Client: The target is a bacterial lipoprotein: MRSLPWFLLVAACGPADADGVATADVVGVRVTGDAGAYTFAVSVRSDETGCDRYADWWEVLSADGSLVYRRVLDHSHPGEQPFERDGGPVQIAADERVLVRAHLSPDGYGGEGMEGTVADGFVSIEPAPGFALDLATEPPLPAGCLF

My starting design is a 69-residue minibinder: PLIESLAFLDENGDPYFVAVTADGERRRLTRGQMERFYAFLAERGVDRRRAERDERVRTRAFRRYVEAN

How does it sit on the target?

Consultant: It has no reliable predicted placement. Every complex discussed here is modelled, so structures and binding outcomes alike are predictions rather than measurements. Each round compares a mutated binder with the reference, the best design so far.

Client: Does the Gln33 to Thr variant retain, exceed or fall short of the starting design's binding?

Consultant: It is predicted to fall short. Position 33 lies in the binder's first helix, but neither version docks convincingly, so contacts offer no explanation.

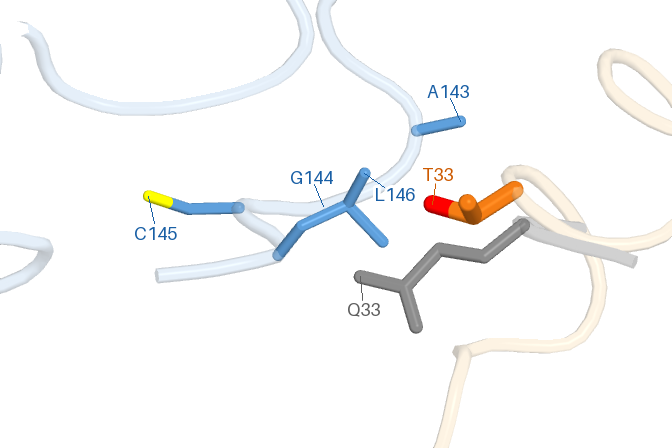
Gln33 to Thr, with the old side chain gray, the new one orange, and target residues Ala143, Gly144, Cys145 and Leu146 blue. In every panel, a dashed line is a polar contact in that particular model; the text follows the consensus of the predictions, so the two can differ.

Client: Would Thr21 to Ser tighten or loosen the grip?

Consultant: Loosen it, by prediction. This removes a methyl group from the binder's second strand, and with the placement still uncertain, the cause is unclear.

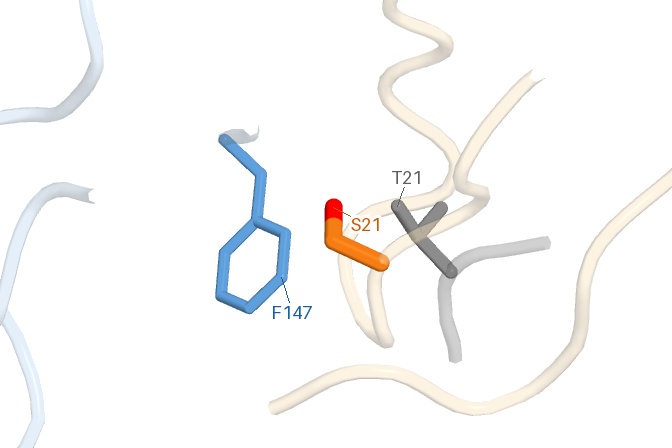
Thr21 to Ser, with target Phe147.

Client: Is the Gln33 to Leu variant a stronger or weaker binder?

Consultant: Far stronger in the predictions, and it becomes the reference. The binder now has a well-defined pose, with Leu33 against target Asp74, Ala143, Gly144, Cys145 and Leu146. That largely nonpolar patch probably suits leucine better than polar glutamine or the shorter, polar threonine.

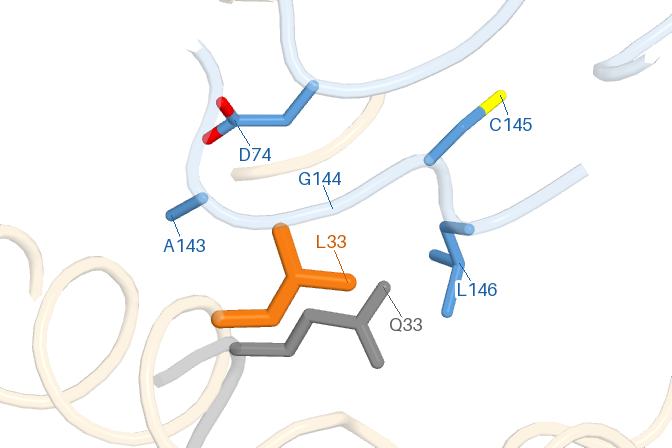
Gln33 to Leu, with target Asp74 and Ala143 through Leu146.

Client: Keeping Leu33, evaluate Ile3 to Val, Thr21 to Ser and Glu52 to Leu together: better, worse or equivalent?

Consultant: A far worse predicted binder. None of these positions, in a loop, the second strand and the second helix respectively, consistently touches the target before or after. Binder Arg27 gains packing against target Cys51, and binder Tyr65 against target Leu146, but that doesn't explain the loss.

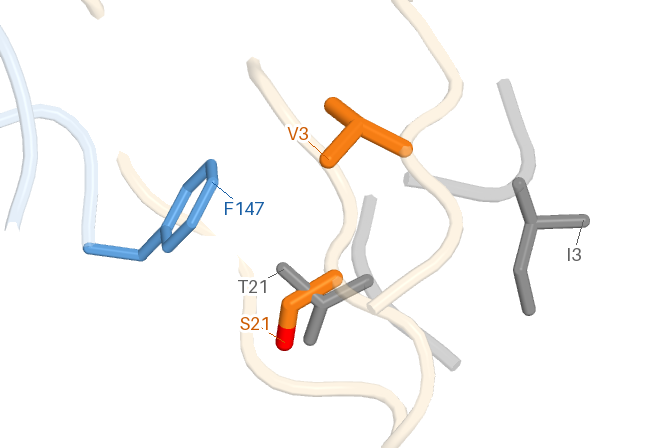
Ile3 to Val and Thr21 to Ser, with the old binder overlaid on the new pose and target Phe147 shown.

Client: Does Thr21 to Ser alone improve binding now that Leu33 is present?

Consultant: No, it is again predicted to bind worse. Neither side chain holds a target contact. Threonine generally favors strands more than serine does, so the cost may lie in the binder's fold.

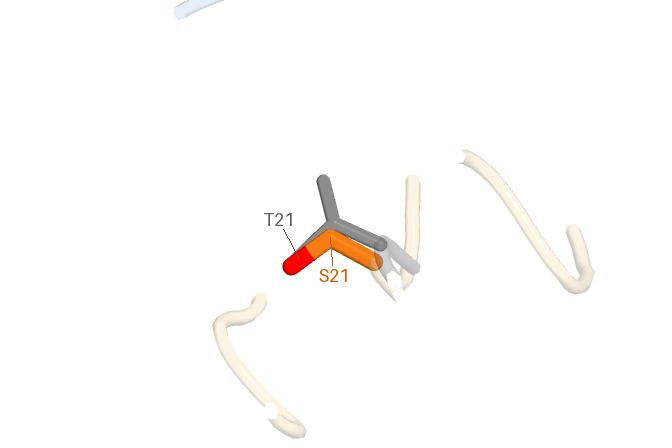
Thr21 to Ser, with no target residue close enough to show.

Client: With Arg27 to Lys, Arg36 to Ile and Glu67 to Gln, does binding match, exceed or fall short of the reference?

Consultant: It falls far short, as modelled. In the binder's first helix, Arg36 forms a salt bridge with target Asp74, hydrogen-bonds to the backbone of target Val72, and rests against both and Ala143, despite the like charge of target Arg71 nearby. Isoleucine only grazes Asp74 and Ala143.

In the binder's third helix, Gln67 loses the backbone hydrogen bond that Glu67 makes to target Arg85. In its third strand, Lys27 leans on target Leu146, where Arg27 only brushes Cys51, Leu146 and Phe147. Losing Arg36's polar contacts is a plausible cause, though this round doesn't isolate it.

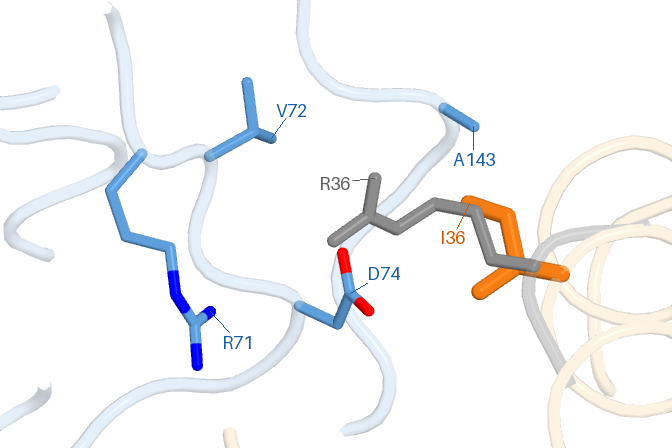
Arg36 to Ile, with target Arg71, Val72, Asp74 and Ala143.

Client: Would Pro1 to Gln tighten or loosen the hold?

Consultant: It is expected to loosen it. Neither residue at the binder's N-terminus keeps a steady target contact in this comparison, so the reason is unclear.

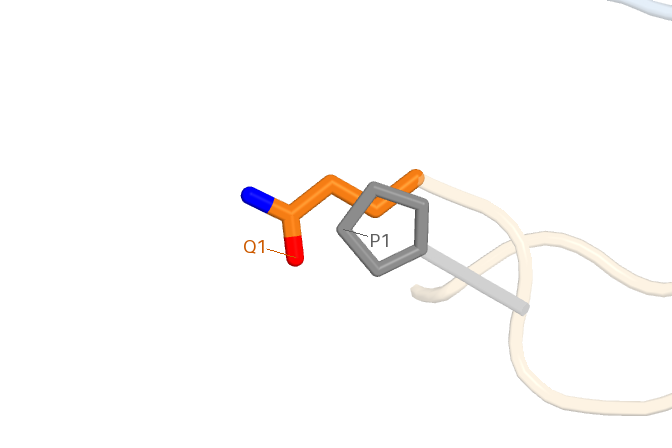
Pro1 to Gln, with no target residue near enough to draw.

Client: Is a variant with Leu33 to Trp, Ala68 to Leu and Asn69 to Ser stronger or weaker?

Consultant: Far weaker by prediction, and it no longer docks reliably. In the reference, Leu33 sits on its patch and binder Ala68 makes a backbone hydrogen bond to target Arg71. The binder's terminal Asn69 hydrogen-bonds to Arg71, touches target Asp74 and makes a backbone hydrogen bond to target His77. Tryptophan may be too bulky, or serine too short, but the mutations can't be separated.

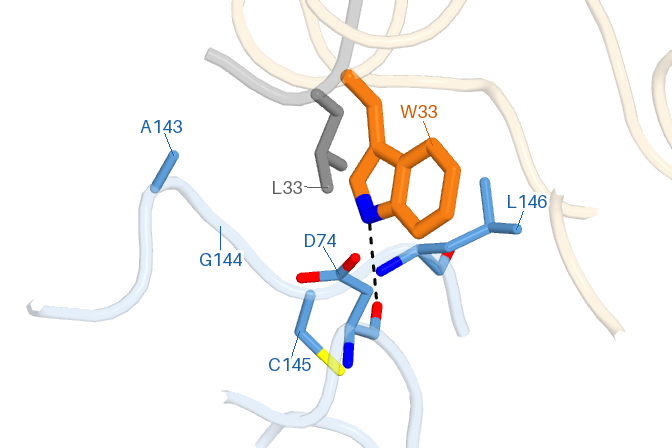
Leu33 to Trp, with target Asp74 and Ala143 through Leu146.

Client: Evaluate Thr21 to Ser, Arg56 to Ala and Glu67 to Ala: better, worse or equivalent?

Consultant: A better predicted binder, so all three join Leu33 in the new reference. Binder positions 21 and 56 have no lasting target contact either way, and Ala67 only skims target Arg85, giving up the backbone hydrogen bond. The contacts therefore don't explain the gain. Both alanines may stabilize the third helix, where they sit. Since Ser21 fares worse alone, it may just be a passenger.

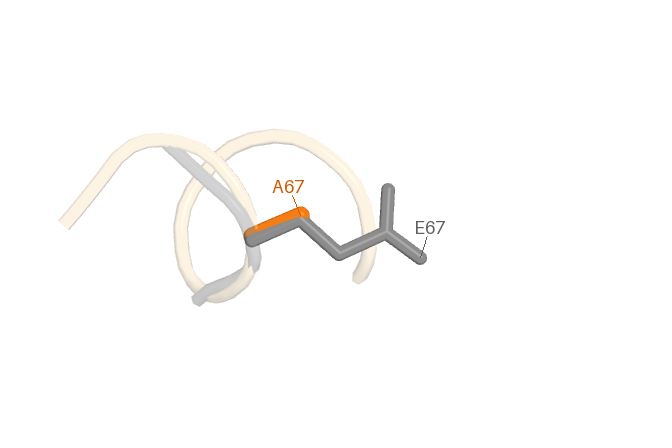
Glu67 to Ala, with no target residue close enough to show.

Client: Does Arg49 to Glu make this new reference bind better?

Consultant: No, predicted binding stays about the same, and Arg49 is kept. Neither residue at this spot in the binder's second helix engages the target, which may be why the charge reversal is tolerated.

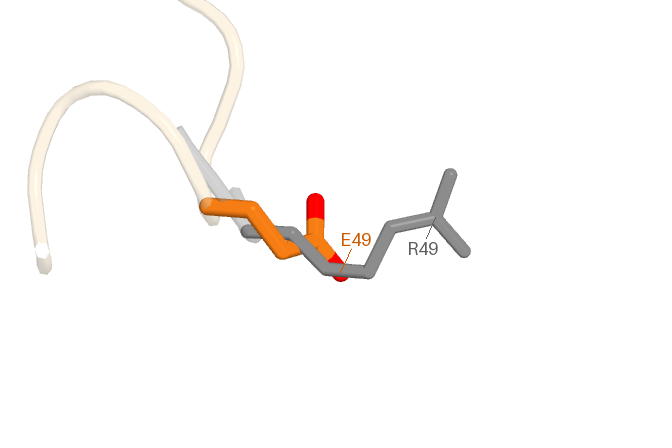
Arg49 to Glu, with no target residue within drawing range.

Client: Does Ser5 to Ala retain, exceed or fall short of the reference's binding?

Consultant: It falls short in the predictions. Neither residue makes steady target contact from the binder's first strand. However, binder Pro1, which rests on target Phe147 in the current reference, loses that contact, so the effect may be indirect.

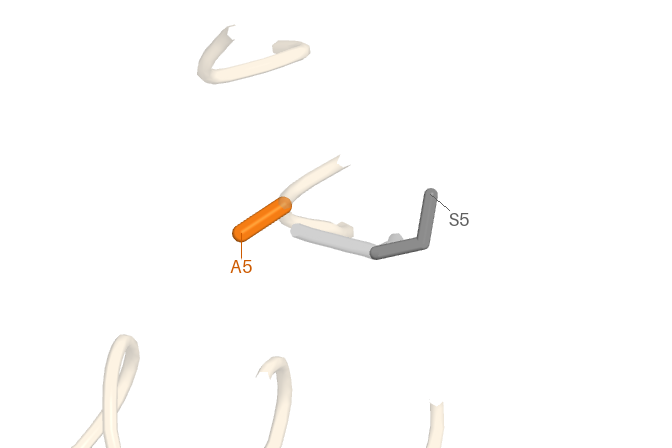
Ser5 to Ala, with no target residue near enough to draw.

Client: Would Asn69 to Leu tighten or loosen the grip?

Consultant: Loosen it greatly, as computed, leaving no dependable pose. Asn69 ties the binder's tail to target Arg71, Asp74 and His77. Leucine is similar in size, but its side chain cannot hydrogen-bond, which suggests that this polar site needs the amide.

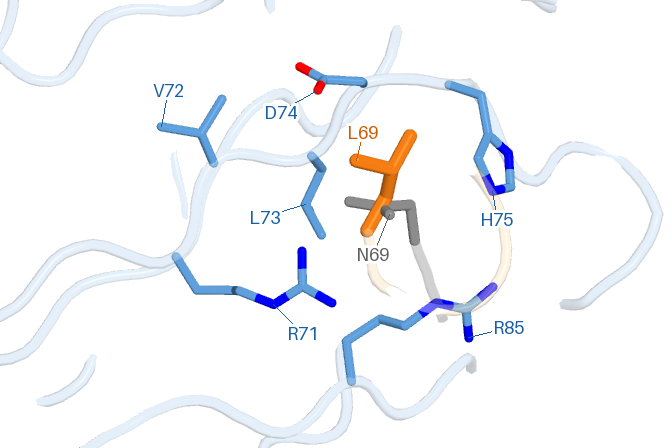
Asn69 to Leu, with target Arg71 through His75 and Arg85.

Client: Is the variant with Ile3 to Val, Met34 to Gln and Thr59 to Asn stronger or weaker?

Consultant: Much weaker, the predictions say. Binder Val3 picks up target Phe147 while Pro1 loses it, and binder Arg27, Leu33 and Tyr65 gain packing against target Cys51, Cys145 and Leu146, respectively. Extra contacts evidently don't guarantee improvement. Positions 34 and 59, in the binder's first and third helices, stay off the interface. Changing them might disturb the fold, but no single mutation can be blamed.

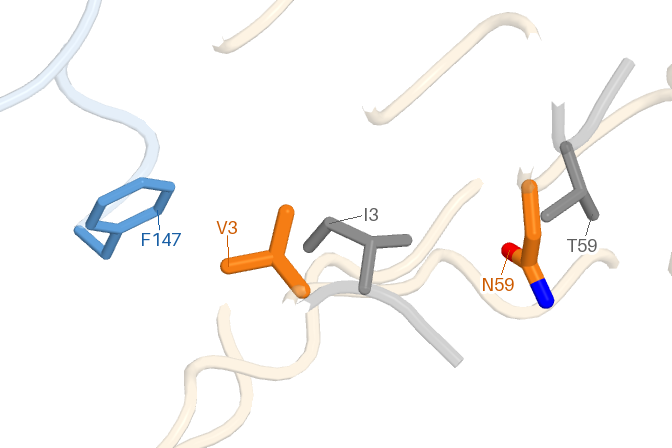
Ile3 to Val and Thr59 to Asn, with target Phe147.

Client: Evaluate Tyr65 to Phe: better, worse or equivalent?

Consultant: A far worse binder by prediction. Tyr65, in the binder's third helix, lies against target Asp74 and hydrogen-bonds to it. Without the hydroxyl, the ring meets target Leu146 instead. Binder Arg36 also loses its bond to the target's Val72 backbone, and binder Pro1 leaves target Phe147, while binder Arg27 gains target Cys51. The hydroxyl seems to help hold the wider interface in register.

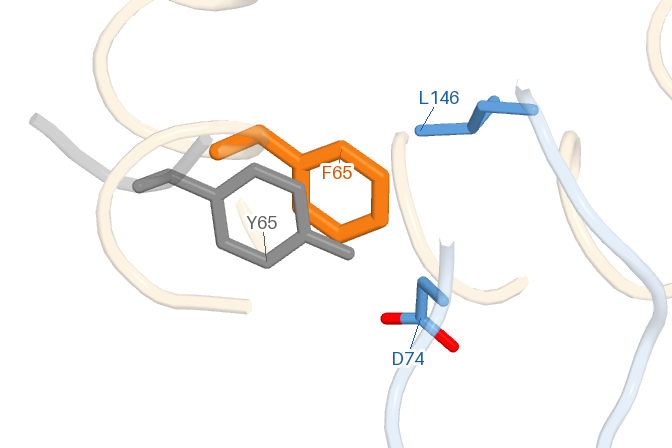
Tyr65 to Phe, with target Asp74 and Leu146.

Client: Does Phe62 to Thr improve binding?

Consultant: No, modelled binding is far worse. Phe62 reaches from the binder's third helix to target Leu146, whereas threonine makes no stable contact. Binder Leu33 gains target Cys145, but that apparently cannot replace the large hydrophobic ring.

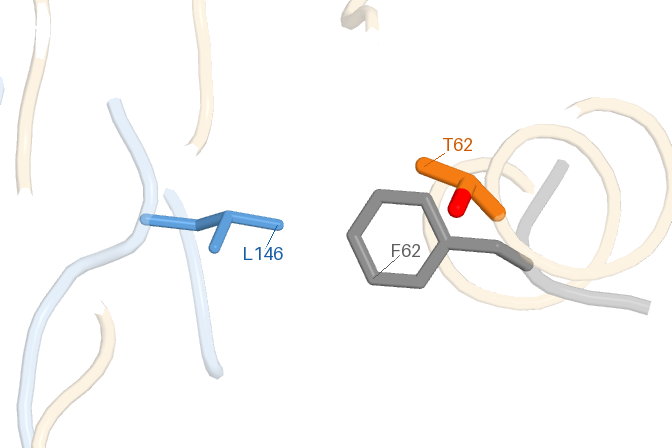
Phe62 to Thr, with target Leu146.

Client: Does Ala68 to Gln match, exceed or fall short of the reference?

Consultant: It is predicted to fall short. Both residues make the backbone hydrogen bond from the binder's third helix to target Arg71, so the contacts don't explain it. The longer side chain may simply fit less comfortably.

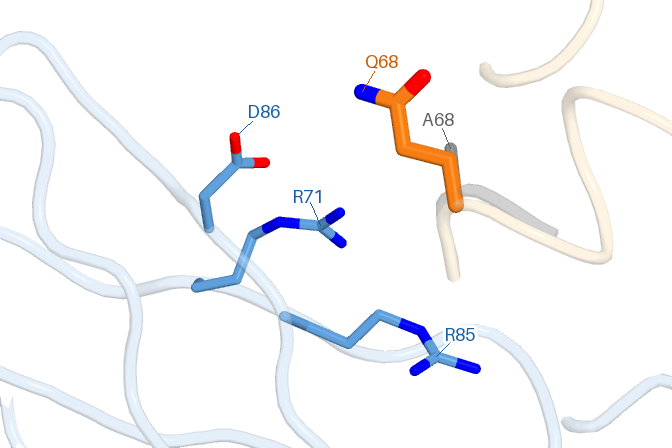
Ala68 to Gln, with target Arg71, Arg85 and Asp86.

Client: Which design is best overall?

Consultant: The one combining Thr21 to Ser, Gln33 to Leu, Arg56 to Ala and Glu67 to Ala. It has a confidently modelled interface and is predicted to bind far better than the start: PLIESLAFLDENGDPYFVAVSADGERRRLTRGLMERFYAFLAERGVDRRRAERDEAVRTRAFRRYVAAN

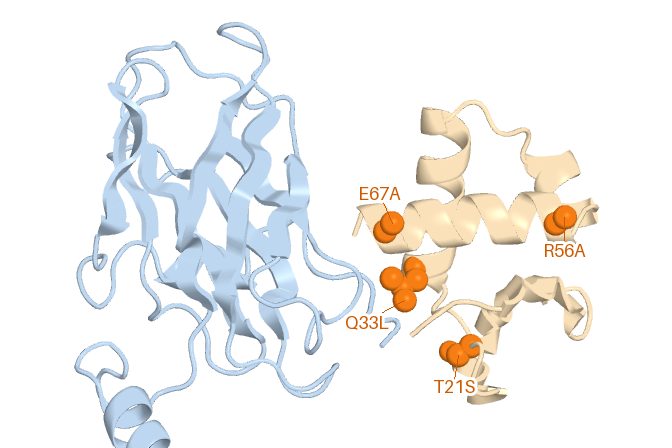
The final complex, with the target pale blue, the binder pale orange and the side chains changed from the start as orange spheres.

Client: What does this target want from a binder?

Consultant: The predictions favor hydrophobic cover for the target loop from Ala143 to Phe147, chiefly leucine at binder position 33 and phenylalanine at 62. Binder Pro1, Arg27 and Leu29 add packing there, while Arg27 and Thr30 hydrogen-bond to the loop's backbone.

Along target Arg71 to His77, they favor polar partners: the binder's Tyr65 hydroxyl for Asp74, its Asn69 amide near Arg71, and probably its Arg36 salt bridge to Asp74. Binder Val66 and Ala68 add backbone hydrogen bonds, with small alanine preferred over glutamine at 68.

They argue against a polar residue at binder position 33, shrinking 62 to threonine, or stripping the hydrogen-bonding groups from 65 and 69. They also favor caution away from the interface, where several mutations lower predicted binding without touching the target.